Scientist: The target is an EthD domain-containing protein from Pseudomonadota: MLKMTMLVRRLPSLDHDEFDRYWREAHGPLVTRLALPLRIRRYVQTTVDAGDPVQDALRQARGTLAVDFDGLGELWWDSLDDYRAVRSTPEGLAAVAEVTADERRFVDLSRSCLWFGIERPMIG

The starting binder is a nanobody: QVQLVESGGGLVQAEGSLRLSCLVSGDTSGAIIMGWYRQAPGKQREFVARIFWDGLTDYADSVRGRFTISKDNSKKTLYLQMGSLQPEDTAVYYCRLVSSGSYWGQGTQVTVSS

Where does it sit?

Colleague: On a helical patch carrying target D17, E18, R21, Y22, E25, A26, R105 and F106, beside a loop with L11, S13, L14 and D15. Nanobody numbering here is sequential. Every structure and outcome is a computed prediction, not a laboratory measurement.

Scientist: Binder I32 rests against target Y22 and R105, while binder S29 grazes target R105 and S99 grazes L11 and R105. What is the expected binding outcome of S29G+I32Q+S99W?

Colleague: Probably diminished binding, so the starting design remains the current lead. No reliable pose emerges. Polar glutamine may suit the target's tyrosine less than isoleucine does, but any of the changes could be responsible.

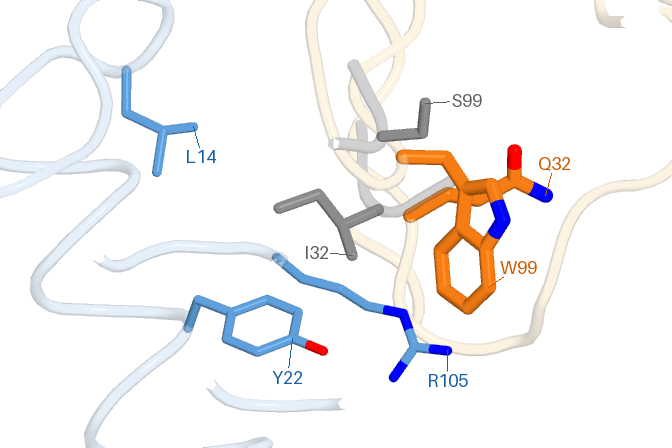
Binder I32Q and S99W near target L14, Y22 and R105, with old side chains gray, new ones orange and target residues blue. Only one of the repeated predictions is pictured each time, with dashes for its possible hydrogen bonds; the discussion ignores those that don't recur across predictions.

Scientist: Binder L56 lies against target R21, and I32 against Y22 and R105. Is I32L+L56F expected to enhance or reduce affinity?

Colleague: It is expected to reduce it sharply, with no dependable placement. Both positions stay hydrophobic, so shape may matter.

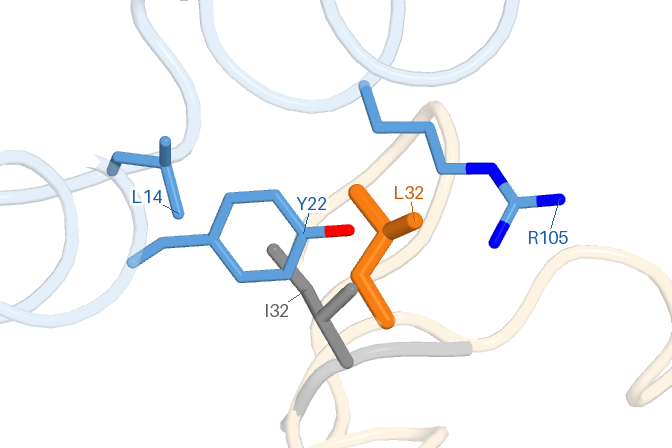
Binder I32L near target L14, Y22 and R105.

Scientist: Binder L56 meets target R21, and S99 skims L11 and R105. How does L56I+S99P stack up against the current lead?

Colleague: Roughly level in predicted binding, so neither change is kept. I56 still meets target R21, and P99 stays peripheral. Binder A31 gains a backbone hydrogen bond to target R105, perhaps offset by binder D54 approaching the similarly negative target E25.

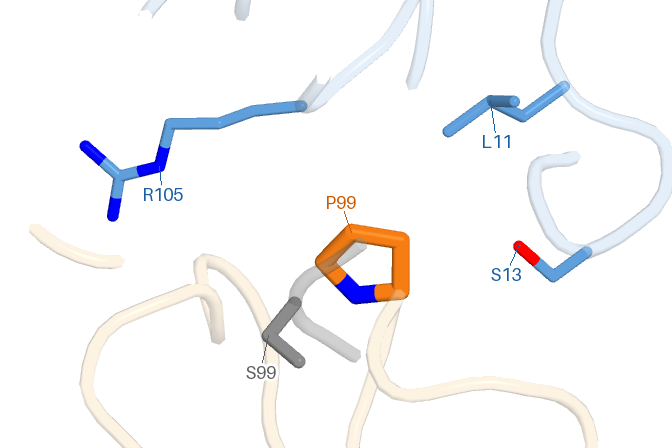
Binder S99P near target L11, S13 and R105.

Scientist: Binder W53 covers target R21, Y22, E25 and A26, D54 forms a salt bridge with R21, and I32 meets Y22 and R105. Should I32E+W53Q+D54Q keep, gain or lose binding?

Colleague: It is likely to lose binding, and its pose is uncertain. Replacing a broad aromatic ring and a hydrophobic side chain while removing the charge pair probably costs too much.

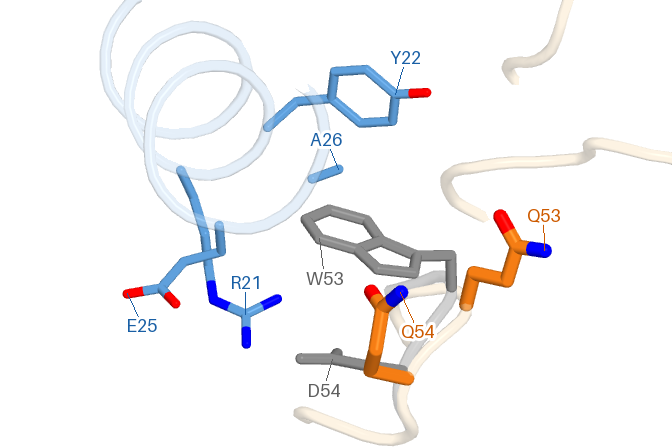
Binder W53Q and D54Q, overlaid on the earlier pose, near target R21, Y22, E25 and A26.

Scientist: Binder G30 hardly reaches target R105, while I33 contacts target E18 and L56 contacts R21. Would you expect G30F+I33V+L56S to help engagement?

Colleague: Yes, it should help greatly, and it becomes the current lead. F30 lies against target Y22 and R105, V33 retains the E18 contact, and S56 hydrogen-bonds to R21. Target R21 switches its salt bridge from binder D54 to D58, also nearing the positive binder R50, and binder I32 reaches target L14. The new ring plausibly covers surface that glycine left bare, though the changes share the credit here.

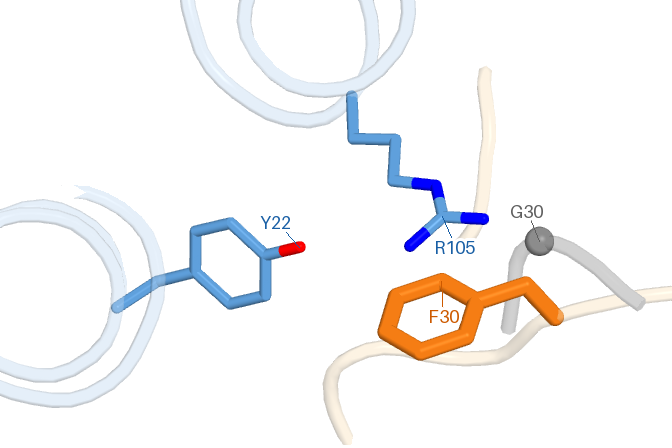
Binder G30F near target Y22 and R105.

Scientist: Binder A31 and D54 have no consistent partner in this lead, and V98 touches target S13 and L14. Does A31F+D54Q+V98H bind less well?

Colleague: No, it is predicted to bind better and takes the lead. Q54 hydrogen-bonds to target E25. H98 keeps the contact with target L14 and hydrogen-bonds to S13 and the R105 backbone. F31 finds no steady partner. The added polar bonds may outweigh binder I32 leaving target L14 and binder S102 loosening from target S13.

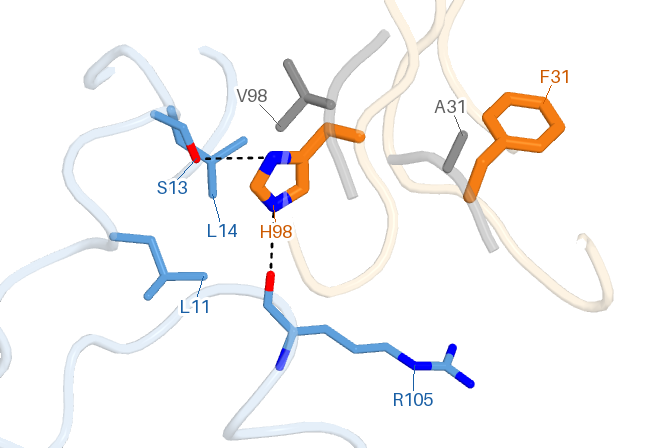
Binder V98H and A31F, shown with target L11, S13, L14 and R105.

Scientist: Binder I32 still meets target Y22 and R105, while S99 brushes R105 and S102 brushes target S13. What outcome is expected for I32E+S99N+S102R?

Colleague: Probably much diminished binding, with no trustworthy pose. A charge at position 32 may disrupt hydrophobic packing despite the nearby arginine, though that change isn't isolated.

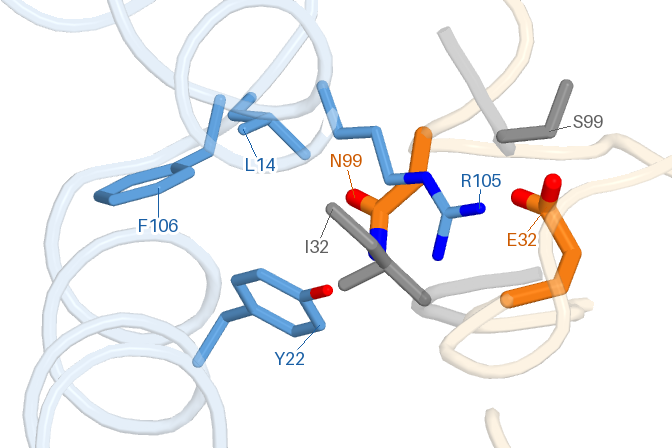
Binder I32E and S99N, overlaid on the earlier pose, near target L14, Y22, R105 and F106.

Scientist: Binder S100 only skims target L11, R104 and R105, and binder S102 skims target S13. Should S100G+S102N enhance or reduce affinity?

Colleague: It is expected to enhance it, and both changes carry forward. N102 sits against target S13 and hydrogen-bonds to its backbone, while G100 stays marginal. Binder H98 settles against target S13 and binder I32 regains target L14, as they lose their respective bond and packing with target R105. Asparagine's longer reach and glycine's flexibility may improve the fit to the target loop.

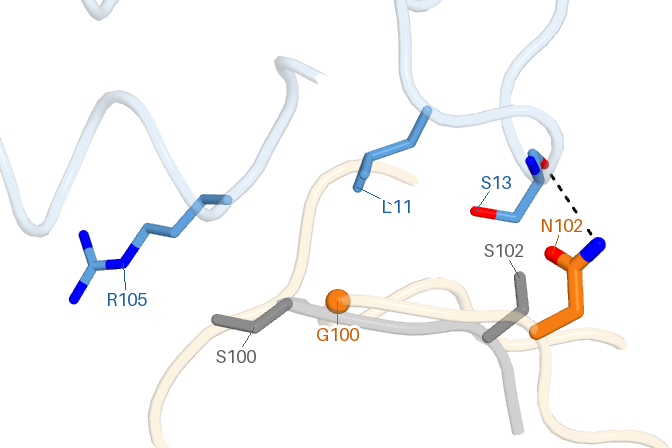
Binder S100G and S102N near target L11, S13 and R105.

Scientist: Binder I32 now contacts target L14, Y22 and F106, and F52 contacts target E18 and R21. Binder R96 forms a salt bridge with target E18 and a hydrogen bond to the S13 backbone. How does I32L+F52Y+R96E compare with the current lead?

Colleague: Far behind in the prediction, without a settled pose. Reversing the charge beside target E18 probably creates repulsion, and the other changes may add to the harm.

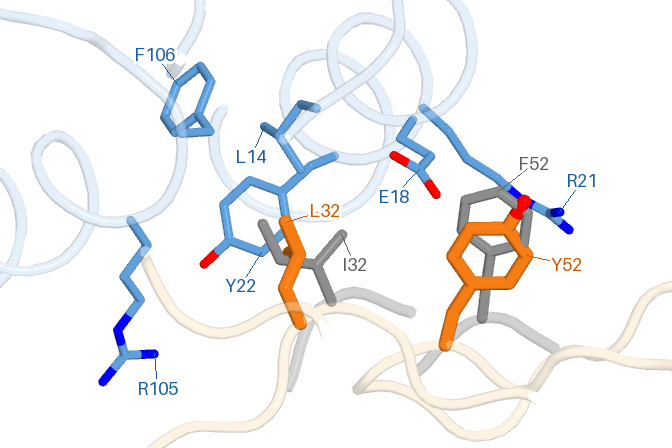
Binder I32L and F52Y near target L14, E18, R21, Y22, R105 and F106.

Scientist: Binder F30 spans target Y22 and R105, and R96 links target S13 and E18. Is F30V+R96Y expected to keep, gain or lose binding?

Colleague: It is likely to lose a great deal. V30 reaches only target R105. Y96 hydrogen-bonds to target E18, but the salt bridge and backbone bond are gone, and binder R50 stops packing against E18. Both reach and charge seem to matter.

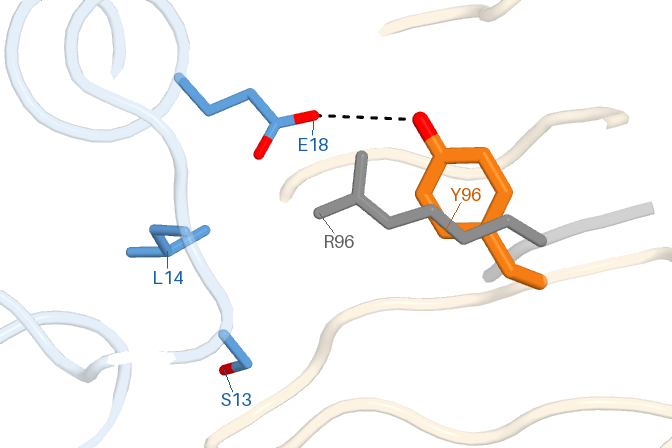
Binder R96Y near target S13, L14 and E18.

Scientist: Binder V33 touches target E18, and F30 touches Y22 and R105. Would you expect F30G+V33F to help?

Colleague: No, it should hinder engagement severely. F33 contacts target L14 and E18, and the backbones of binder G30 and S99 bond to target R105. But the ring at 30 is gone, binder I32 leaves target L14, and binder N102 loses its bond to target S13. Extra bulk at 33 apparently cannot compensate, and may crowd its neighbors.

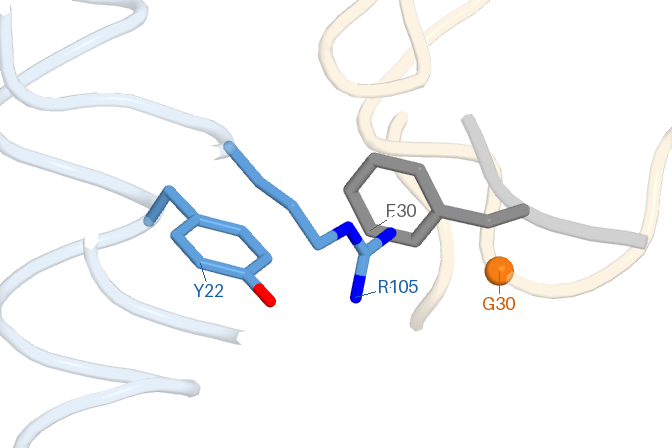
Binder F30G near target Y22 and R105.

Scientist: Binder R96 holds target E18 and the S13 backbone, H98 bonds to S13 and rests on it and L14, and G101 grazes S13. Does R96K+H98L+G101Y bind less well?

Colleague: Yes, much less well by prediction. K96 keeps the salt bridge and L98 the packing, but neither hydrogen-bonds to target S13, and Y101 adds little contact. Those lost bonds may matter more than the one the binder G100 backbone gains to S13.

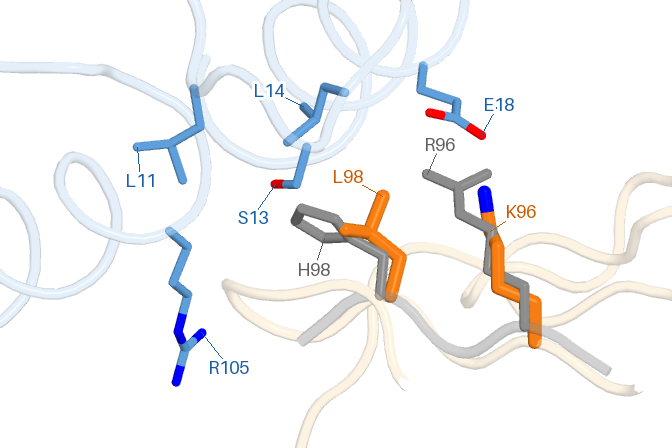
Binder H98L and R96K near target L11, S13, L14, E18 and R105.

Scientist: Binder R50 forms salt bridges with target D15, D17 and E18, though near R21, and F30 covers target Y22 and R105. What is the expected outcome of F30L+R50S?

Colleague: Probably diminished binding. S50 has no lasting contact, and L30 keeps target R105 but misses Y22. Relieving repulsion from target R21 seems insufficient to repay those losses.

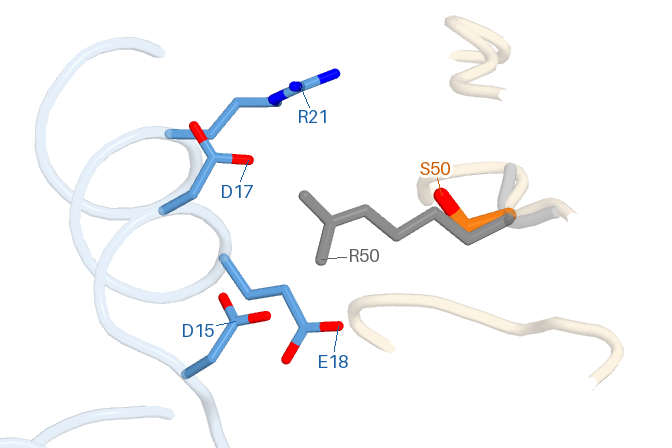
Binder R50S near target D15, D17, E18 and R21.

Scientist: Binder F52 lies on target E18 and R21, Q54 bonds to E25, and G101 brushes S13. Is F52D+Q54R+G101Y expected to enhance or reduce affinity?

Colleague: It is expected to reduce it, although D52 forms a salt bridge with target R21, and R54 with target E25. R54 also nears the positive R21, which loses its bond to binder S56. Charge pairs must compete with water, so they may not replace aromatic packing.

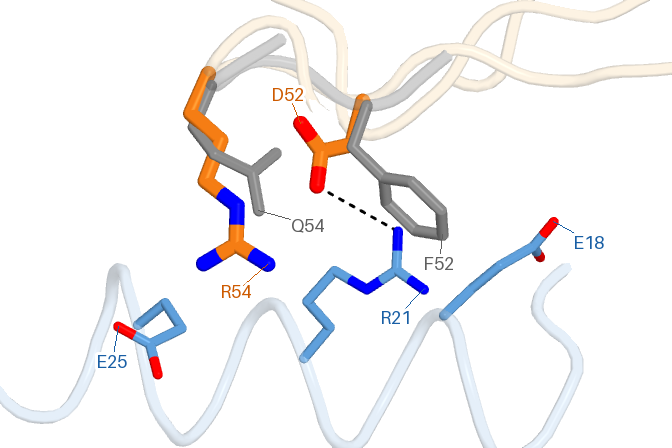
Binder Q54R and F52D near target E18, R21 and E25.

Scientist: Binder R50 engages the target's acidic cluster, D58 pairs with target R21 while close to D17, and G101 skims S13. How does R50V+D58Y+G101T stack up?

Colleague: It is predicted to fall far behind the current lead. The pose is too uncertain to read contacts, but losing complementary charges is a plausible cause.

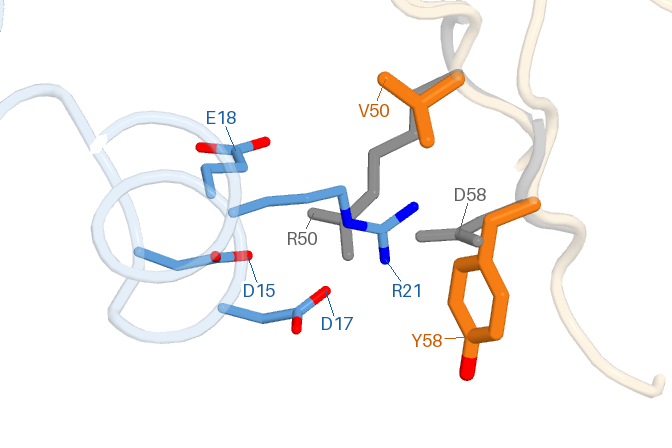
Binder R50V and D58Y, overlaid on the earlier pose, near target D15, D17, E18 and R21.

Scientist: With binder R50 on those acids, F52 on target E18 and R21, and G101 beside S13, should R50L+F52S+G101S keep, gain or lose binding?

Colleague: It is likely to lose heavily, and no convincing pose appears. Leucine cannot pair with acids and serine lacks the ring's surface, which could explain the drop.

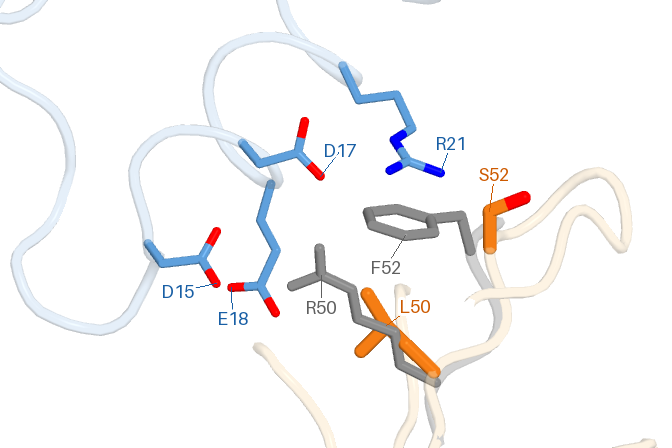
Binder R50L and F52S, overlaid on the earlier pose, near target D15, D17, E18 and R21.

Scientist: Binder F30 meets target Y22 and R105, R50 the acids, and D58 target R21. Would you expect F30I+R50S+D58N to help?

Colleague: No, it should hinder engagement greatly. I30 retains only target R105, S50 disengages, and N58 merely brushes target D17 and R21. Binder N102 also loses its bond to the target S13 backbone. These losses probably accumulate.

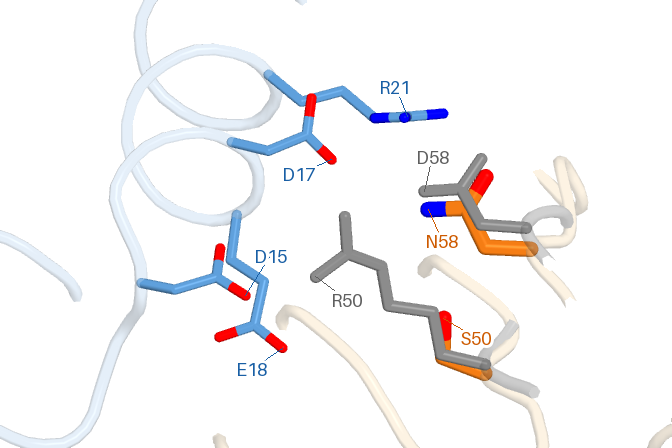
Binder R50S and D58N near target D15, D17, E18 and R21.

Scientist: Which design comes out best overall?

Colleague: The one carrying G30F+A31F+I33V+D54Q+L56S+V98H+S100G+S102N. Its interface is confidently modelled, and it is predicted to bind far better than the start: QVQLVESGGGLVQAEGSLRLSCLVSGDTSFFIVMGWYRQAPGKQREFVARIFWQGSTDYADSVRGRFTISKDNSKKTLYLQMGSLQPEDTAVYYCRLHSGGNYWGQGTQVTVSS

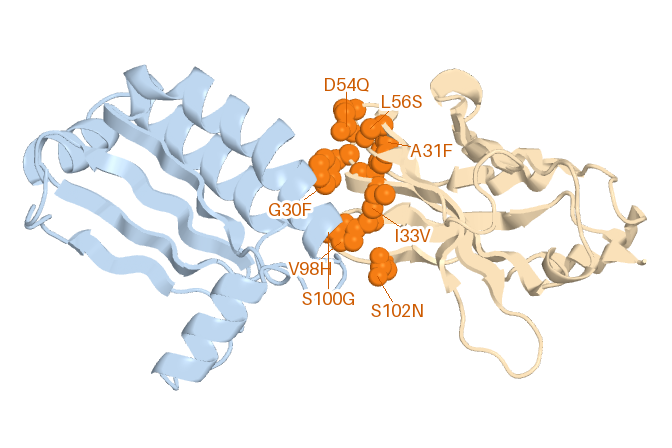
The final complex, with the target pale blue, the binder pale orange and side chains differing from the start as orange spheres.

Scientist: What does this target want from a binder?

Colleague: The predictions favor matched charges flanked by hydrophobic packing and hydrogen bonds. Binder R50 and R96 face the target's acids, and binder D58 faces target R21. Aromatic binder F30, F52 and W53, with aliphatic I32 and V33, cover the surface around target E18, R21, Y22 and R105. Polar binder Q54 and S56 bond to target E25 and R21, while binder R96, H98 and N102 hold target S13.

They disfavor smaller side chains at 30, replacing I32 or either arginine, and trading the rings at 52 or 53 for small or polar groups. Even designs with conservative changes such as I32L or R96K fare poorly. Because every design combines changes, each position's preference remains an inference.